Mutating a nanobody against L-rhamnose mutarotase

The target is a bacterial L-rhamnose mutarotase, with this sequence: MKRKASIMFVHQDKYEEYKQRHDDIWPEMAEALKAHGAHHYSIFLDEETGRLFAYLEIEDEEKWRKMADTEVCQRWWKSMAPLMKTNSDFSPVAIDLKEVFYLD

The starting nanobody, numbered sequentially along its chain, is: QVQLQESGGGLVEAGGSLRLSCLGSGLEDFTGTVGWFRQAPGKEREFVASIGYDGGSTNYADSVKGRFTISRDNAKNTVYLQMSSLKPEDTAVYYCAGGGKGSGLVWGQGTQVTVSS

Every complex here is a computed model, and every binding outcome is a prediction rather than a measurement.

We begin by mutating the nanobody's glycine 32 to lysine and asparagine 59 to aspartate. Predicted affinity falls sharply. In the parent, our best design so far, Gly32 in CDR1 grazes the target's Asp24, and Asn59 in CDR2 rests against its Arg75. The variant has no reliable pose, so we cannot say which mutation is responsible.

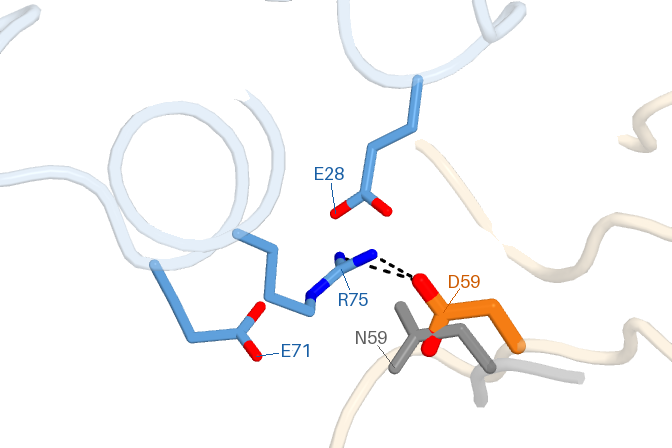
Asparagine 59 to aspartate near the target's Glu28, Glu71 and Arg75, with the old side chain gray, the new one orange and target residues blue. Throughout, dashed lines are the polar contacts of just the one model drawn; the text goes by what most predictions agree on, which may be fewer bonds.

The next round changes glycine 99 to alanine, in CDR3. This is expected to reduce affinity greatly. Gly99 lies lightly against the target's Asp23 and Ile25, and with one methyl group added, the model cannot place the nanobody with confidence. Perhaps the loop, as it stands in this parent, needs glycine's flexibility.

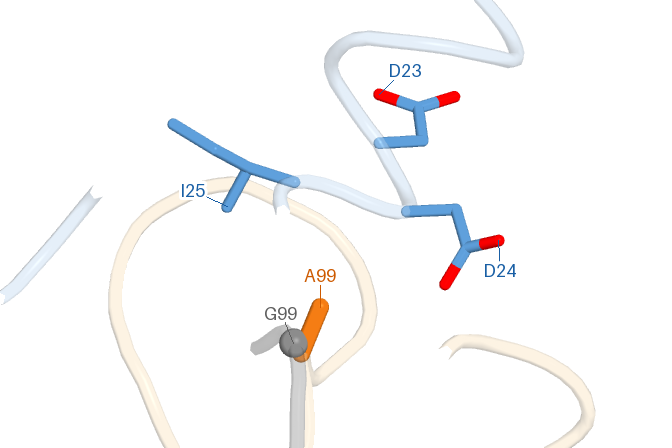
Glycine 99 to alanine, with the target's Asp23, Asp24 and Ile25.

Now we mutate its neighbors, glycine 98 to threonine and glycine 100 to arginine. Predicted affinity rises. Position 98 only brushes the target's Pro27, before and after, and position 100 has no stable contact either way. Elsewhere, though, the nanobody's Thr33 gains a hydrogen bond to the target's Asp24. Replacing the glycines may steady the loop, and arginine may suit this acidic surface, but we cannot divide the credit. This variant becomes the parent.

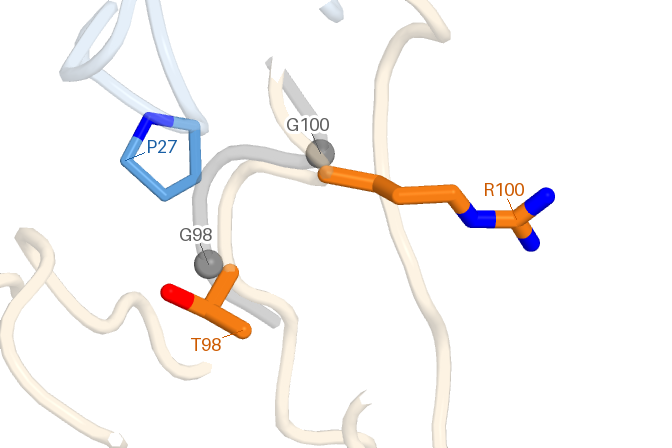
Glycine 98 to threonine and glycine 100 to arginine, with the target's Pro27.

We then try glycine 35 to isoleucine with asparagine 59 to alanine, and predicted affinity falls steeply. In the parent, Gly35 sits just against the target's Pro27, while Asn59 packs against its Arg75 and hydrogen-bonds to it. No dependable pose remains. Crowding near the proline or loss of the asparagine's amide could each be the cause.

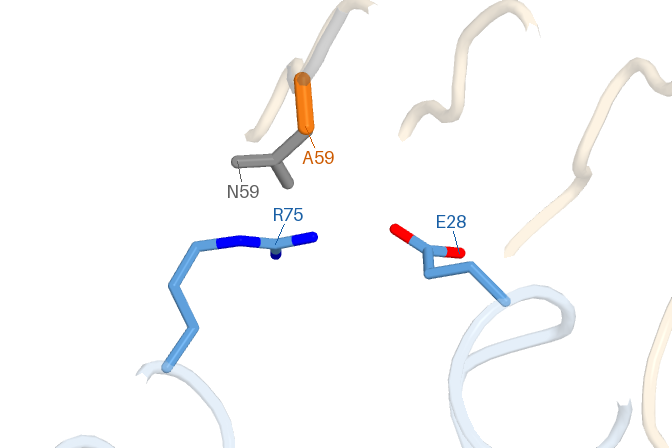
Asparagine 59 to alanine, laid onto the parent's pose, with the target's Glu28 and Arg75.

Take threonine 33 to histidine, in CDR1. This mutation is expected to enhance affinity. Thr33 already hydrogen-bonds to the target's Asp24, through backbone and side chain, and leans on Pro27. His33 keeps those interactions, adds a hydrogen bond to the backbone of Asp24, and extends its packing to Asp24 and Trp26. A flat, polar ring seems well suited to a spot where an acid lies beside ring-shaped side chains. We carry His33 forward.

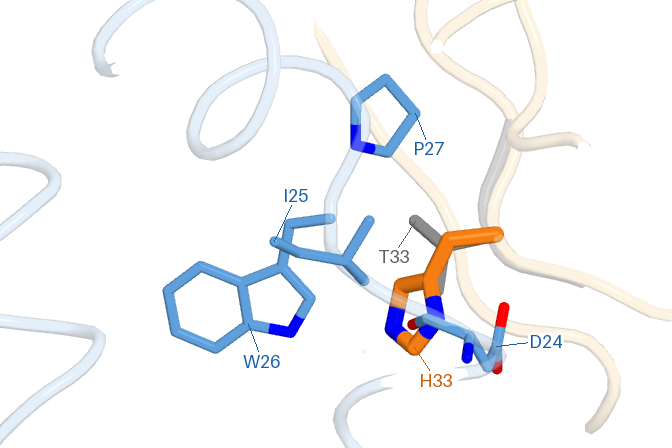
Threonine 33 to histidine, with the target's Asp24, Ile25, Trp26 and Pro27.

Back in CDR3, we combine glycine 99 to alanine with leucine 105 to isoleucine. Predicted affinity rises, and both mutations enter the parent. Gly99 had no lasting contact in the previous parent, whereas Ala99 lightly meets the target's Ile25, Pro27 and Ala30. Position 105 shifts its packing from Pro27 and Ala30 to Ala30 and Glu31, and the nanobody's Lys101 gains a salt bridge with the target's Asp23. Remember that this same alanine fared badly in the starting design. Its surroundings have since changed, which may explain why it now fits, though neither mutation can claim the gain alone.

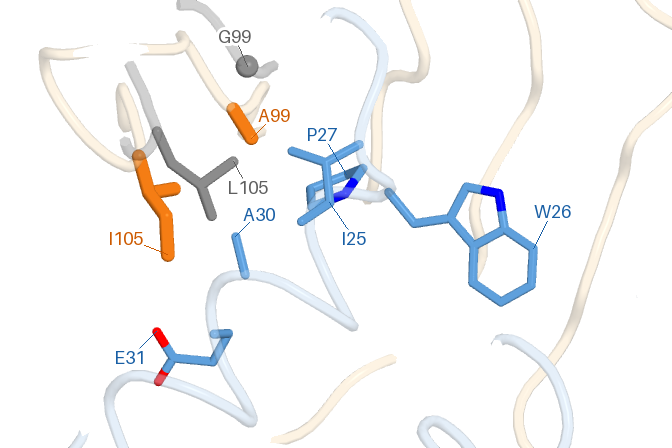
Leucine 105 to isoleucine and glycine 99 to alanine, with the target's Ile25, Trp26, Pro27, Ala30 and Glu31.

Next comes glycine 35 to phenylalanine, for which predicted affinity falls a long way. The glycine's faint contact with the target's Pro27 gives way to a complex that cannot be modeled convincingly. Both bulky replacements at position 35 have now ended this way, this one without a second mutation. The likely reading is that glycine leaves room for the proline.

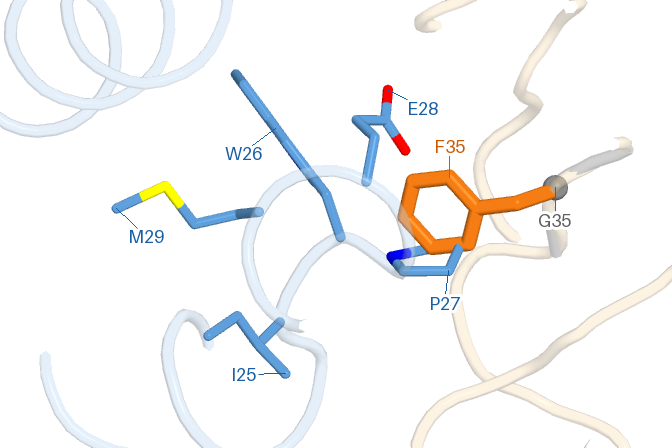
Glycine 35 to phenylalanine, laid onto the parent's pose, with target residues Ile25 through Met29.

With histidine 33 to tyrosine, predicted affinity stays about level. Tyr33 loses the hydrogen bonds to the target's Asp24 but still packs against Asp24, Trp26 and Pro27. That suggests ring packing supplies much of the value here, or that the larger ring makes up for the missing bonds. The parent keeps histidine.

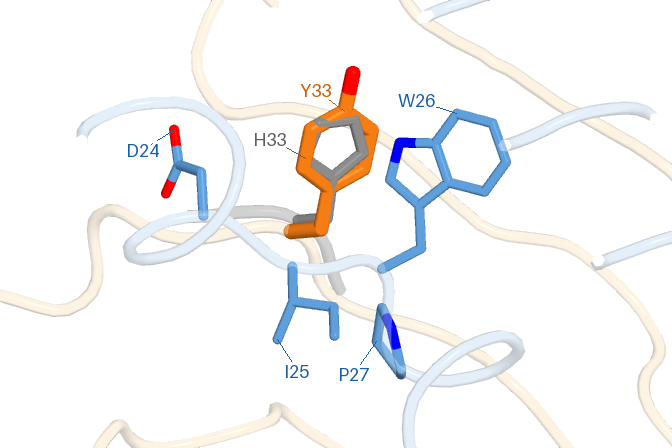
Histidine 33 to tyrosine, with the target's Asp24, Ile25, Trp26 and Pro27.

This round reverses two earlier mutations, taking histidine 33 to threonine and arginine 100 to glycine. The pair is expected to reduce affinity substantially. Thr33 still touches the target's Trp26 and Pro27 but lets go of Asp24. Gly100 skims His22, Asp23 and Ile25, where arginine had no regular partner, and the nanobody's Lys101 loses its salt bridge to Asp23. Arg100 may help position that lysine, but with histidine also gone, its contribution is uncertain.

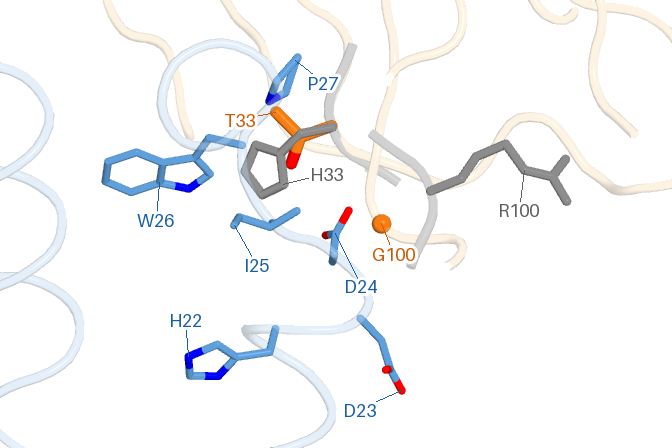
Histidine 33 to threonine and arginine 100 to glycine, with target residues His22 through Pro27.

Changing glycine 56 to arginine, in CDR2, leaves predicted affinity essentially unchanged. Neither residue makes a persistent contact with the target. Extra positive charge at this distance seems to offer little, and the parent stands.

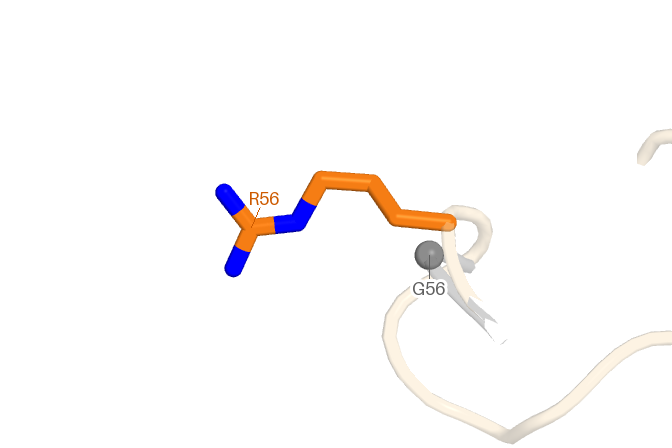
Glycine 56 to arginine, with no target residue close enough to be drawn.

Also in CDR2, we mutate serine 50 to tyrosine. Here predicted affinity falls heavily. Ser50 hydrogen-bonds to the target's Glu28, and the tyrosine variant finds no trustworthy pose. Both side chains have a hydroxyl, but tyrosine carries it at the far end of a ring, probably too large for the space beside the glutamate.

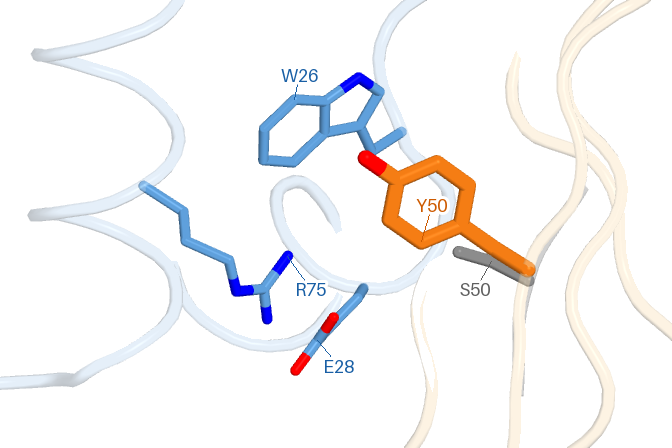
Serine 50 to tyrosine, with the target's Trp26, Glu28 and Arg75.

What about isoleucine 105 to arginine? It is expected to reduce affinity by a wide margin. Yet Arg105 keeps the packing against the target's Ala30 and Glu31, reaches Pro27, hydrogen-bonds to that proline's backbone and forms a salt bridge with Glu31. The contacts do not explain this result. One possibility is that partly burying a charge costs more than it returns, especially since the nanobody's Arg45 already pairs with Glu31.

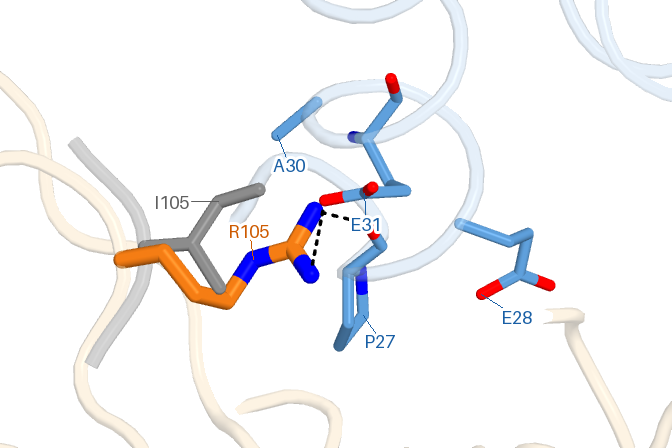
Isoleucine 105 to arginine, with the target's Pro27, Glu28, Ala30 and Glu31.

We now pair histidine 33 to threonine with alanine 99 to glycine, and predicted affinity falls markedly. Thr33 again gives up the hold on the target's Asp24. Gly99 loses the light contact with Ala30 and instead skirts Asp23, Asp24, Ile25 and Pro27. The nanobody's Lys101 gains a backbone-to-backbone hydrogen bond with Asp23, which apparently does not compensate. The outcome fits the earlier benefit of histidine, although the alanine may matter too.

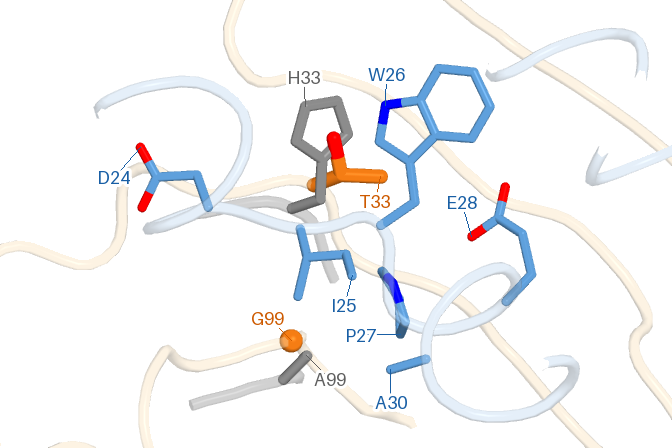
Histidine 33 to threonine and alanine 99 to glycine, with the target's Asp24 through Glu28 and Ala30.

Another round brings asparagine 59 to threonine and alanine 99 to leucine. Predicted affinity falls. Thr59 makes only glancing contact with the target's Glu28 and Arg75, where asparagine packed against the arginine. Leu99 presses more fully on Ile25, Pro27 and Ala30, but the nanobody's His33 loses its hydrogen bond to the backbone of Asp24. The larger leucine may nudge the interface apart, or the looser contact at position 59 may be the cost.

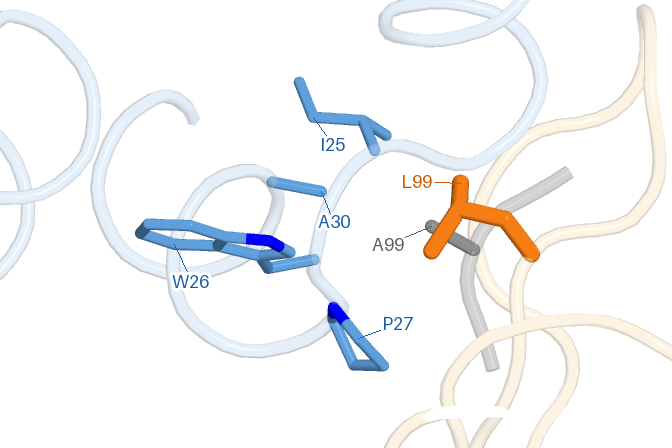
Alanine 99 to leucine, with the target's Ile25, Trp26, Pro27 and Ala30.

Mutating tyrosine 53 to glycine makes little difference to predicted affinity. This CDR2 position has no consistent contact with the target in either form, which is presumably why a whole ring can go. We stay with the parent.

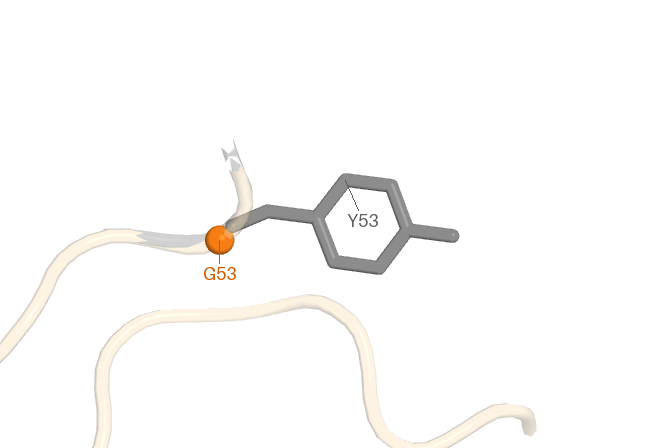
Tyrosine 53 to glycine, with no target residue near enough to be drawn.

Consider serine 50 to isoleucine together with asparagine 59 to glutamate. A large reduction in affinity is expected. Ile50 trades the hydrogen bond to the target's Glu28 for packing against Trp26 and Pro27. Glu59 still lies against Arg75 but forms no salt bridge, and His33 again loses its bond to the target's Asp24 backbone. Depriving Glu28 of its partner while bringing another acid nearby is a plausible explanation, though the two effects cannot be separated.

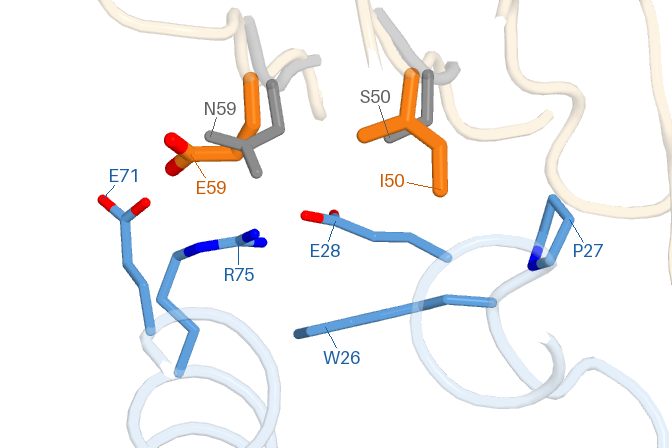
Serine 50 to isoleucine and asparagine 59 to glutamate, with the target's Trp26, Pro27, Glu28, Glu71 and Arg75.

In CDR1, we change aspartate 29 to valine and valine 34 to methionine. Predicted affinity holds roughly steady. Position 29 remains out of regular contact, and position 34 only grazes the target's Pro27 with either side chain. Neither mutation is kept.

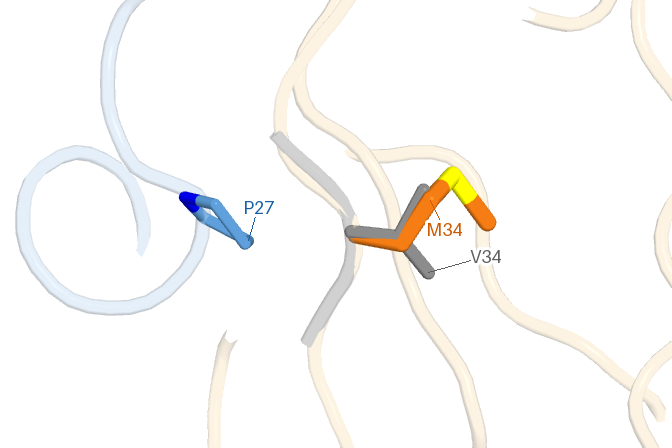
Valine 34 to methionine, with the target's Pro27.

The best design overall is therefore the parent from round six, carrying His33, Thr98, Ala99, Arg100 and Ile105. Its modeled interface is confident, and its predicted affinity is far above that of the starting nanobody.

Its sequence is: QVQLQESGGGLVEAGGSLRLSCLGSGLEDFTGHVGWFRQAPGKEREFVASIGYDGGSTNYADSVKGRFTISRDNAKNTVYLQMSSLKPEDTAVYYCATARKGSGIVWGQGTQVTVSS

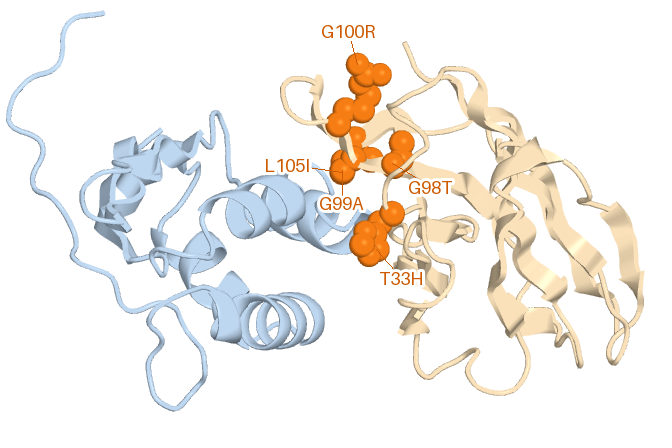
The whole final complex, with the target pale blue, the nanobody pale orange and the side chains that differ from the start as orange spheres.

So what does this target want? The predictions favor a binder that covers its acidic stretch from Asp23 to Glu31, with Pro27 in the middle. Binder position 33 favors a ring, histidine or tyrosine, against the target's Asp24, Trp26 and Pro27. Around it, the binder's small, polar Ser50 bonds to the target's Glu28, and Asn59 rests on Arg75. The binder's Lys101 pairs with Asp23, despite the like charge of the target's Lys19 nearby, and Arg45 pairs with Glu31. The framework aromatics Phe37, Phe47 and Trp107 together cover the target's Pro27, Glu28 and Glu31, although they, Arg45 and Lys101 were never mutated.

In CDR3, the models favor Thr98, Ala99, Arg100 and Ile105 as a set, with a small side chain at 99 and a hydrophobic one at 105. They argue against bulk at binder positions 35 and 50 and against arginine at 105. Every variant replacing Asn59 also loses predicted affinity, though always alongside another mutation. Positions 29, 34, 53 and 56 tolerate the changes tried but offer no predicted gain.